Student: How can a nanobody grip a surface where oily methionine and phenylalanine side chains lie among charged and polar ones? The target is an Arm DNA-binding domain-containing protein from Muribaculaceae, and each chain is numbered sequentially.

Target: MSKSTLKIRFFLRRNHVYADGTCCIMTRITINGENTNFSSKLNVNPKLWDTKQGKVSGKSKVATELNGLMSDMESSIRQMYFDSTTVRDSRYSLKK

Starting nanobody: QVQLVESGGGLVQAGGSLRLSCAASGSINSNNSMGWYRQAPGKERELVAAIIGVGFPIYADSVKGRFTISRDNAKNTVYLQMNSLKPEDTAVYYCNFDQVYGDDEPGYFDEYWGKGTPVTVSS

A model of the two together, with the target as the first chain:
Amino acid sequence: MSKSTLKIRFFLRRNHVYADGTCCIMTRITINGENTNFSSKLNVNPKLWDTKQGKVSGKSKVATELNGLMSDMESSIRQMYFDSTTVRDSRYSLKK
Amino acid sequence: QVQLVESGGGLVQAGGSLRLSCAASGSINSNNSMGWYRQAPGKERELVAAIIGVGFPIYADSVKGRFTISRDNAKNTVYLQMNSLKPEDTAVYYCNFDQVYGDDEPGYFDEYWGKGTPVTVSS
Repeated sequence: MSKSTLKIRFFLRRNHVYADGTCCIMTRITINGENTNFSSKLNVNPKLWDTKQGKVSGKSKVATELNGLMSDMESSIRQMYFDSTTVRDSRYSLKK
Repeated sequence: QVQLVESGGGLVQAGGSLRLSCAASGSINSNNSMGWYRQAPGKERELVAAIIGVGFPIYADSVKGRFTISRDNAKNTVYLQMNSLKPEDTAVYYCNFDQVYGDDEPGYFDEYWGKGTPVTVSS
């Protein structure tokens, strides 16, 4: 099968809570059904985590900063996936 | 087990540059993230920059445009190029290495920290 799929999701590592009460935000990448988890290096109070949306709830400075970093991370991963799964020249070759 | 060796800190005048290095060795898998944190006296440790997986960098807002993180995957070594240094960058800089095992939720990972390398930026 030549078709590739990419899903990116964020979740909290709830089975480990740091001394300050925060949990690590994990990045889950699914390519063609295969999962890979990474530490995002971001921590958040689990009470602020919106599990359904996979992001920090509210409009506080903390929420805005963390969600912004997560959005940037997702965008970069999608670009890397695009570069690795499509021959950039083959997709854009029709316009060269 | 993973060992981390940091280098490159020191004293520099404002406007100057430093390059930090951190080499990881030991039982390293492909599902790791490496980065730099810093802690000034009396302040909480904060993320400076990190590389997630094979190459995605993230930066704290306070260092964007001035610091560049890079990684040599063959050597499992991460570098932090710090340009246009300011006195507020003065801190102990710590290398961090997180290694994830398996693909389940909530997941398991080991967390490793360097001993820290002091950086002092004088005005």

Tutor: It has to cover the oily patches while giving buried polar groups partners to replace water. Every structure here is predicted, and every verdict on binding is computed from those structures, not measured. Initially, the binder's CDR2 lies against target Phe38 and the helix carrying Met73. CDR3 crosses the target's strands, pairing its Asp98 with target Lys41 and its Glu105 with target Arg9 and Arg28.

Student: What happens with I52T and V100S?

Tutor: The pair is predicted to stabilize the complex and becomes the working design. In CDR2, Thr52 keeps isoleucine's contacts with target Phe38 and Met73 but loses Ser40. In CDR3, Ser100 only grazes target Asn37 and Phe38, where valine packs. Some hydrogen bonds disappear elsewhere too, so the contacts don't explain the gain.

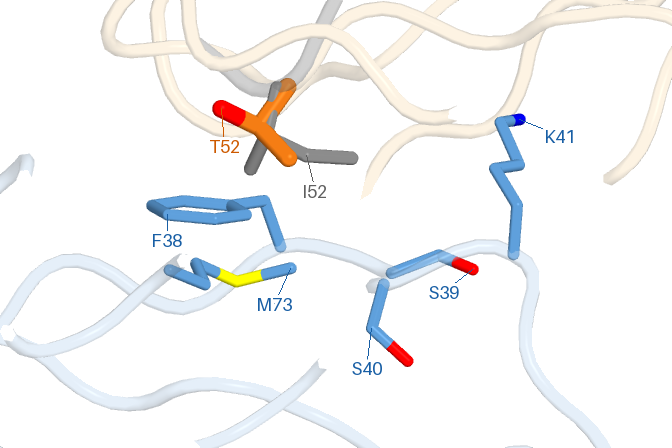
I52T beside target Phe38, Ser40 and Met73, with the old side chain gray, the new one orange and target residues blue. Only one of the repeated predictions is pictured each time, with dashes for its possible hydrogen bonds; the text goes by what most predictions agree on, which may be fewer bonds.

Student: And G35A, A50P and N96E?

Tutor: They are computed to be highly unfavorable. Binder Asn96 normally hydrogen-bonds to target Lys41, whereas Gly35 and Ala50 have no steady target contact, and the mutant cannot be placed reliably. Proline may distort the strand leading into CDR2, but its effect isn't isolated.

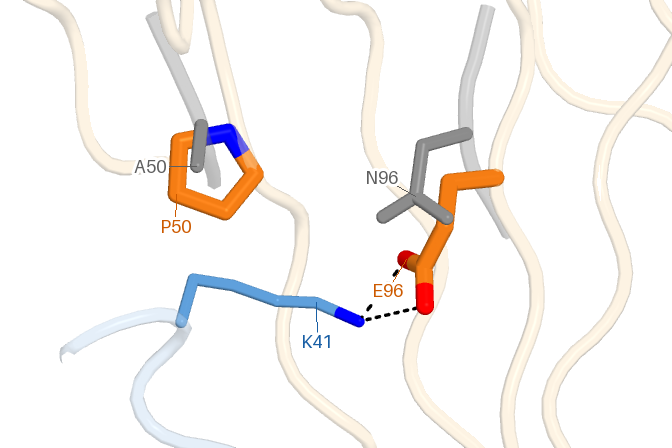
N96E and A50P near target Lys41.

Student: What about N31Y, G53Y and F109G?

Tutor: That mutant is predicted to destabilize the complex greatly. It sits differently, and both tyrosines lose their predecessors' light contact with target Phe38. In CDR3, Gly109 makes backbone hydrogen bonds to target Asn15 and His16, but has no ring to lay against Arg13 and Met26.

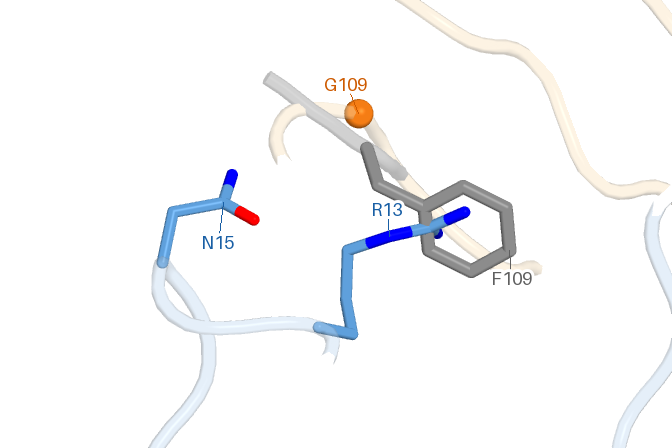
F109G near target Arg13 and Asn15, with the old binder overlaid on the new pose.

Student: How do D98E, S100M and F109Y fare?

Tutor: The computed effect is strongly unfavorable. Yet binder Glu98 keeps the salt bridge to target Lys41 and adds a hydrogen bond to Ser39. Binder Met100 packs more closely than serine, against target Phe11, Met26 and Asn37, and Tyr109 retains phenylalanine's partners. These contacts leave the loss unexplained.

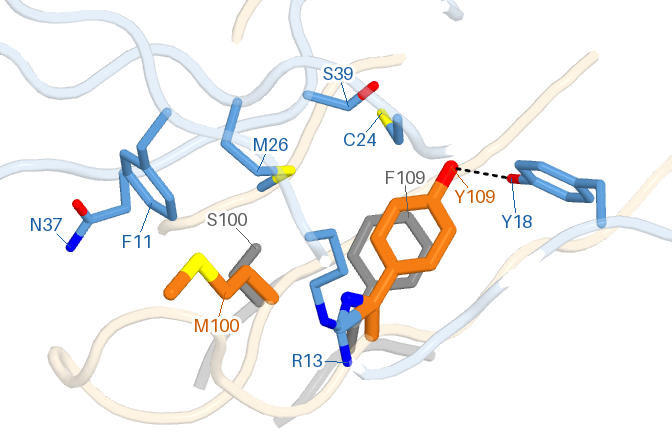
F109Y and S100M among target Phe11, Arg13, Met26 and Asn37.

Student: What of F109H with E111N?

Tutor: Together they are predicted to destabilize the complex severely, leaving no dependable pose. In the working design, Phe109 rests on target Arg13 and Met26, while Glu111 just brushes target Tyr18. The more polar histidine may be a poorer partner for methionine.

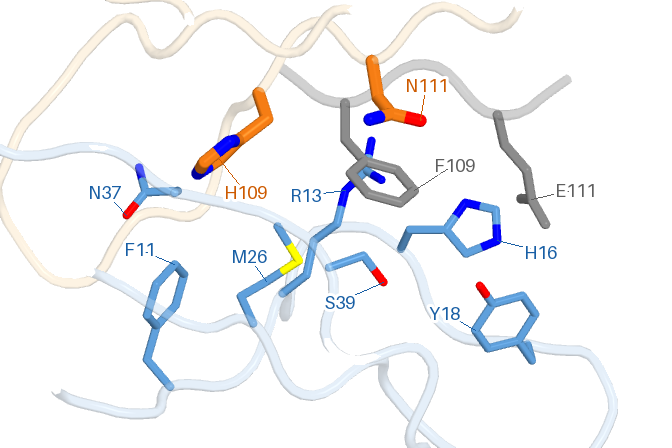
F109H and E111N near target Arg13, Tyr18 and Met26.

Student: Suppose the substitutions are F97Y and E105H?

Tutor: They are computed to be unfavorable. Binder position 97 has no lasting target contact either way. His105 gives up glutamate's salt bridge to target Arg28 and its packing on Phe11, suggesting that the negative charge matters. As the binder shifts, its Glu111 gains a salt bridge to target Arg13, while its Pro106 leaves that arginine.

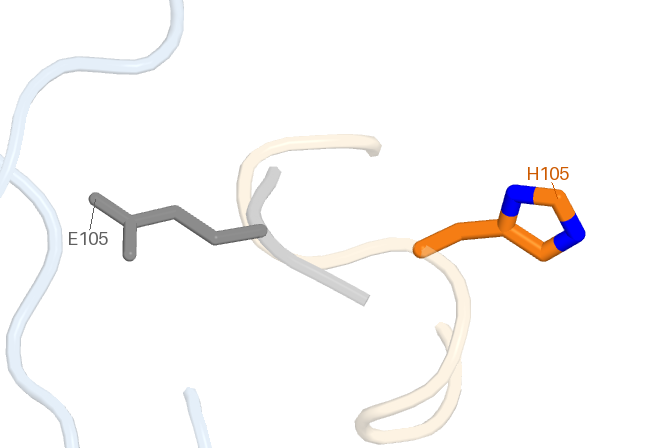
E105H, with the old binder overlaid on the new pose and no target residue close enough to draw.

Student: And P106L with F109S?

Tutor: This pair is predicted to be strongly destabilizing. Binder Pro106 and Phe109 both normally lean on target Arg13. In the mutant's altered pose, Leu106 skims target Leu12 and Arg14, and Ser109 hydrogen-bonds to target Arg13 and Asn15. Those polar contacts seem a poor exchange for ring packing.

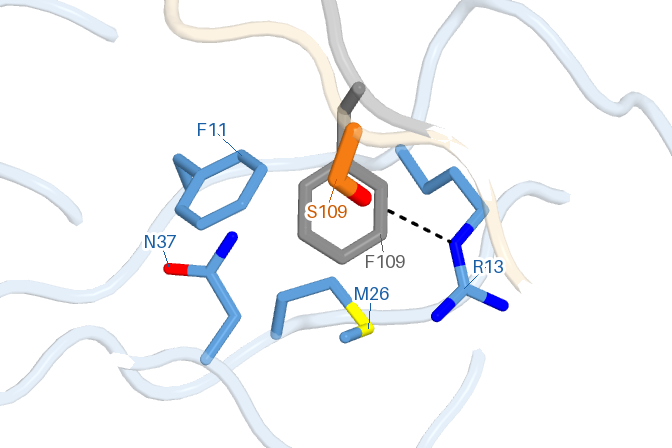
F109S near target Arg13 and Met26, with the old binder overlaid on the new pose.

Student: What do G35L, F56M and D98E do?

Tutor: They are computed to be very unfavorable, and the binding position becomes uncertain. The binder loses its Phe56 ring, which covers Asp72, Met73 and Ser76 on the target helix, and lengthens the acid facing target Lys41. Leucine in place of Gly35 might also crowd the nanobody itself.

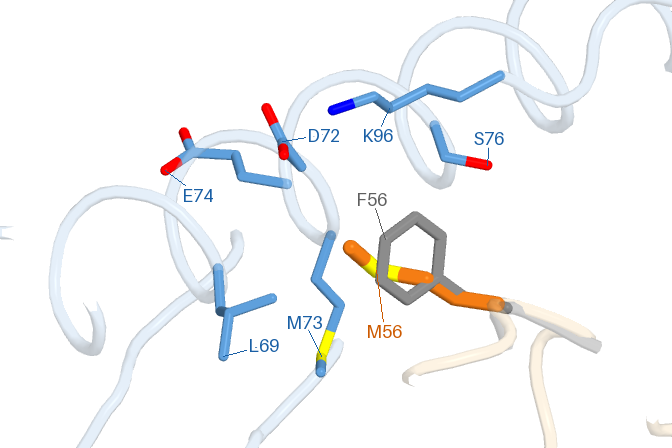
F56M near target Asp72, Met73 and Ser76, with the mutant overlaid on the earlier pose.

Student: How about G53Y and E111F?

Tutor: A large destabilization is predicted, with no trustworthy pose. Binder Gly53 and Glu111 make only glancing contact with target Phe38 and Tyr18, respectively. A nearby aromatic residue doesn't guarantee room for another ring, so crowding is one possibility.

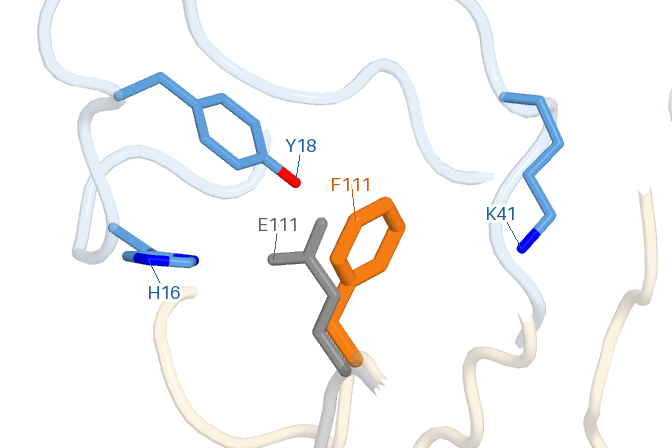
E111F near target His16, Tyr18 and Lys41, with the mutant overlaid on the earlier pose.

Student: And G35D with D98E?

Tutor: These are computed to be sharply unfavorable, and the mutant has no reliable placement. Glutamate at binder position 98 can keep aspartate's bridge to target Lys41, as seen earlier. That casts some suspicion on adding charge at binder Gly35, which lacks a steady target contact, but it doesn't clear D98E.

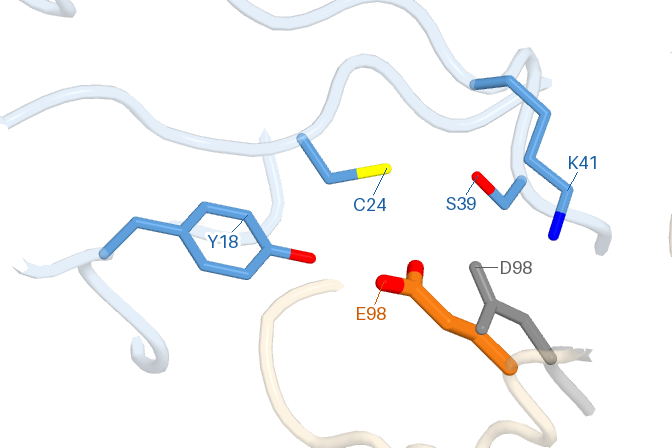
D98E near target Ser39 and Lys41, with the mutant overlaid on the earlier pose.

Student: What comes of V54Y, E105D and E111F?

Tutor: They are predicted to destabilize the complex heavily, and no convincing pose emerges. Binder Val54 nestles among target Ile29, Phe38, Ile77 and Met80, where tyrosine may be too large. The shorter Asp105 might struggle to reach target Arg28, while Phe111 adds bulk near target Tyr18.

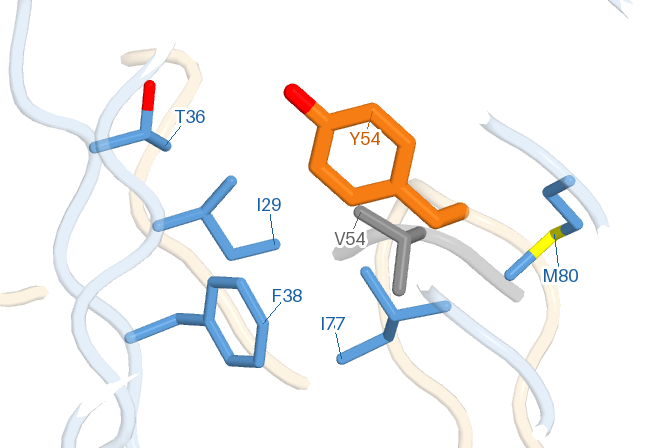
V54Y among target Ile29, Phe38, Ile77 and Met80, with the mutant overlaid on the earlier pose.

Student: What about G53A, S100V and D103S?

Tutor: This mutant is predicted to stabilize the complex greatly and becomes the working design, retaining Thr52. Ala53's methyl group turns a faint touch on target Phe38 into packing, and the restored Val100 settles against target Asn37 and Phe38. Ser103 keeps the backbone hydrogen bond to target Arg28, adds one to Asn37 and lies against Asn35. Binder Asp104 also regains its backbone bond to target Asn37. Closer packing and backbone pairing plausibly both help, though no substitution can be credited alone.

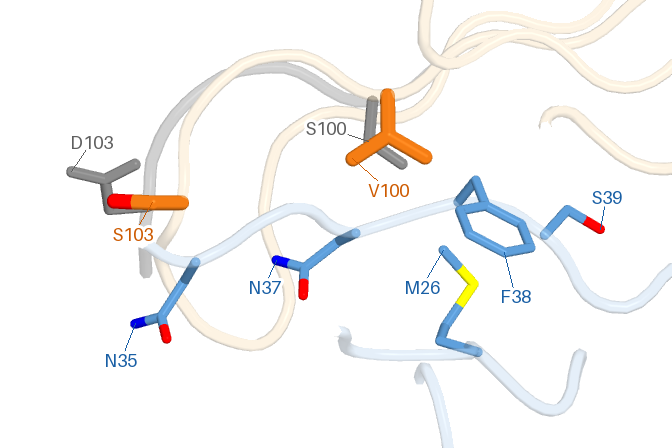
S100V and D103S beside target Asn35, Asn37 and Phe38.

Student: From there, what do V54L, D98S and G107S do?

Tutor: They are computed to be highly unfavorable, with the pose unresolved. Serine cannot replace binder Asp98's salt bridge to target Lys41, and leucine may fit poorly in valine's place against target Phe38, Ile77 and Met80. Binder Gly107 hardly meets target Asn15, but its flexibility could matter to the loop.

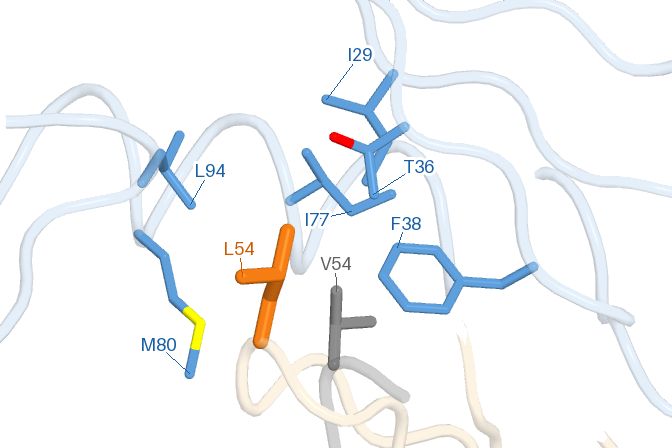
V54L among target Phe38, Ile77 and Met80.

Student: And D98Y with V100Y?

Tutor: The tyrosines are predicted to destabilize the complex substantially. In a different pose, binder Tyr98 lies on target Met26 and Asn37, with no bridge to Lys41. Binder Tyr100 leaves target Phe38 to spread over Arg28, Asn35, Thr36 and Asn37, hydrogen-bonding to the Asn37 backbone. The new contacts apparently cannot make up for the original fit.

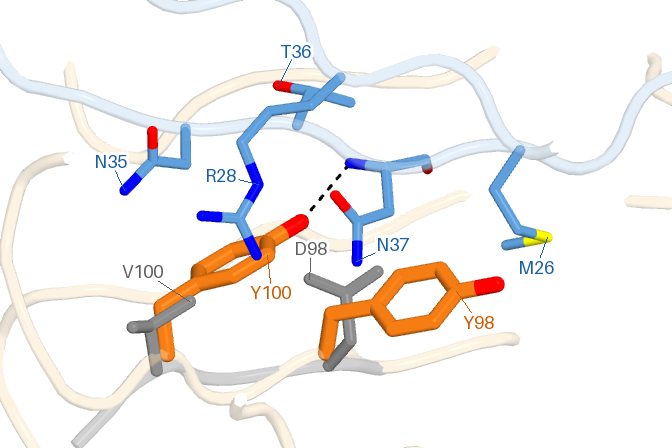
V100Y and D98Y near target Met26, Arg28 and Asn37, with the old binder overlaid on the new pose.

Student: How do S33E, T52K and F109D turn out?

Tutor: The computed result is very unfavorable, without a credible pose. In CDR1, Ser33 normally hydrogen-bonds to the backbone of target Ser39. Binder Thr52 and Phe109 cover surfaces that include target Met73 and Met26, respectively. Charges in these places would probably be costly to strip of water.

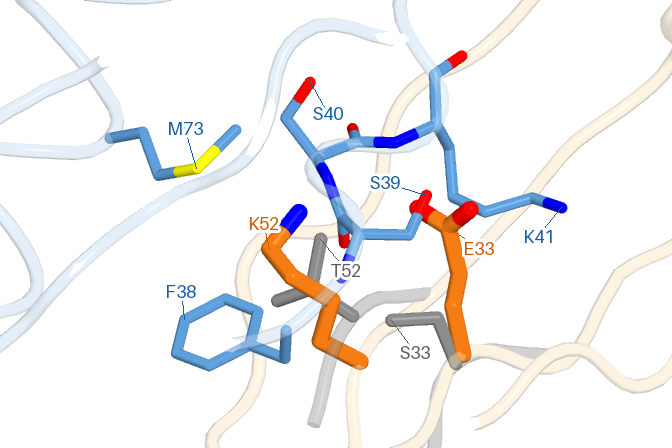
T52K and S33E near target Phe38, Ser39, Lys41 and Met73, with the mutant overlaid on the earlier pose.

Student: What of A53G, V54A and E105V?

Tutor: They are predicted to be severely destabilizing, and the binder's placement is unclear. Trimming its residues 53 and 54 removes carbon that meets target Phe38, Ile77 and Met80. Val105 cannot form glutamate's salt bridges to target Arg9 and Arg28. Either loss could contribute.

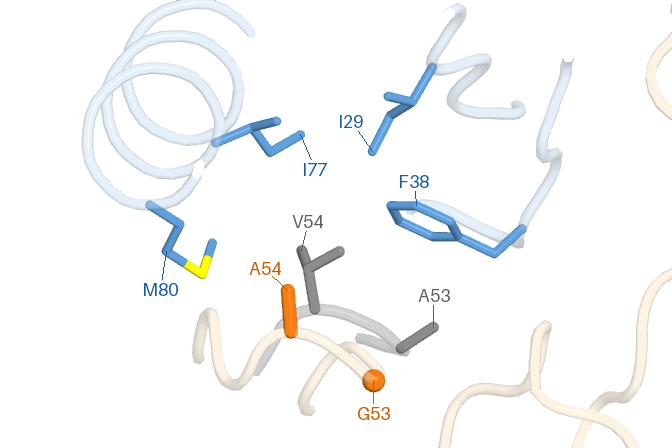
V54A and A53G near target Phe38, Ile77 and Met80, with the mutant overlaid on the earlier pose.

Student: And V54L, P106N and E111Q?

Tutor: This combination is computed to be strongly unfavorable. Binder Leu54 meets target Thr36 instead of valine's hydrophobic cluster, and Thr52 loses target Ser40 and Met73. Asn106 only skims target Arg13 and Asn15, where proline packs. Hydrogen bonds appear from binder Gln111 to target Tyr18 and from binder Ser33 and Tyr37 to target Lys41, but seemingly fail to offset the lost packing.

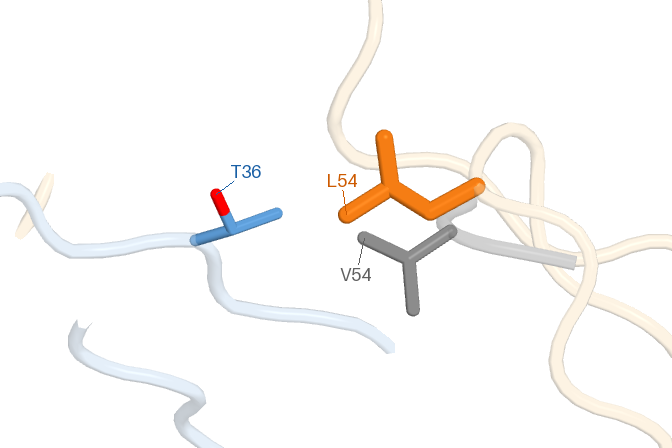
V54L beside target Thr36, with the old binder overlaid on the new pose.

Student: What happens with N31G, V100I and S103T?

Tutor: They are predicted to destabilize the complex. Binder position 31 remains peripheral, and Ile100 adds target Met26 to valine's contacts. However, Thr103 loses serine's backbone bond to target Asn37, and binder Phe109 loses target Ser39. The extra methyl groups may nudge CDR3 out of place.

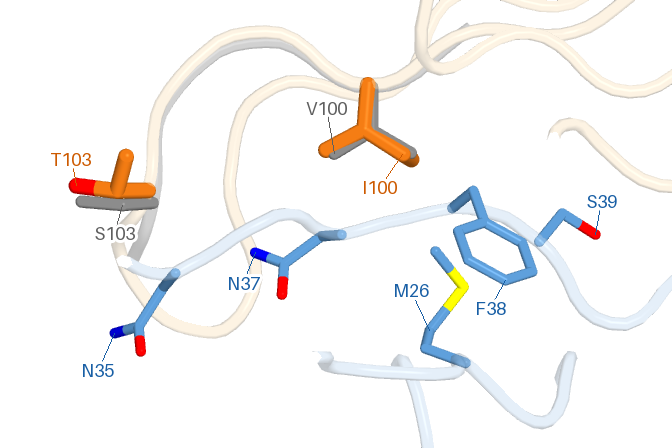
V100I and S103T near target Met26, Asn35, Asn37 and Phe38.

Student: Which design comes out best overall?

Tutor: The one carrying I52T, G53A and D103S, with valine back at position 100. It is computed to be far more favorable than the start, and its interface is predicted with confidence.

Final nanobody: QVQLVESGGGLVQAGGSLRLSCAASGSINSNNSMGWYRQAPGKERELVAAITAVGFPIYADSVKGRFTISRDNAKNTVYLQMNSLKPEDTAVYYCNFDQVYGSDEPGYFDEYWGKGTPVTVSS

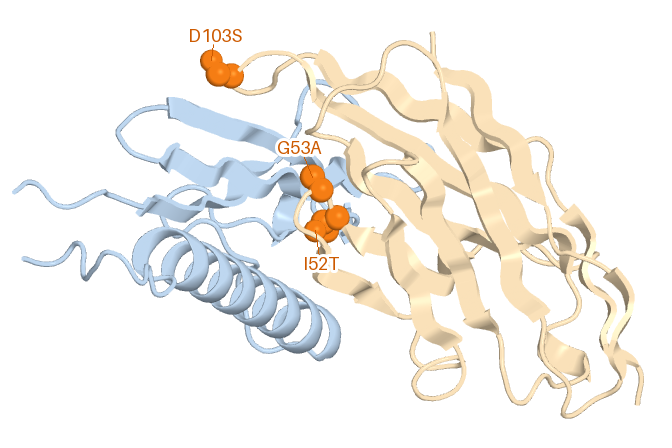
The whole final complex, with the target pale blue, the binder pale orange and side chains that differ from the start as orange spheres.

Student: So what does this target want from a binder?

Tutor: Since substitutions come in groups, the preferences at individual positions are inferences. The predictions favor compact CDR2 side chains, Thr52, Ala53 and Val54, around target Phe38, with binder Phe56 lying on the neighboring helix. In CDR3 they favor acids at 98 and 105, with aspartate facing target Lys41 and glutamate reaching target Arg9 and Arg28. Binder Ser33 and Asn96 supply hydrogen bonds to target Ser39 and Lys41.

They also favor a small Ser103 whose backbone bonds to the target's strands, and the nonpolar rings of binder Pro106 and Phe109 against target Arg13. Binder position 100 suits a modest side chain: the best design has valine, though serine also appears in a favorable mutant.

The changes to avoid, on these predictions, are bulk at binder position 53, resizing Val54, replacing Gly35 or Phe109, altering either salt-bridging acid, and putting charges on the oily patches. Added hydrogen bonds are no assurance of better predicted binding when they come at the cost of close packing.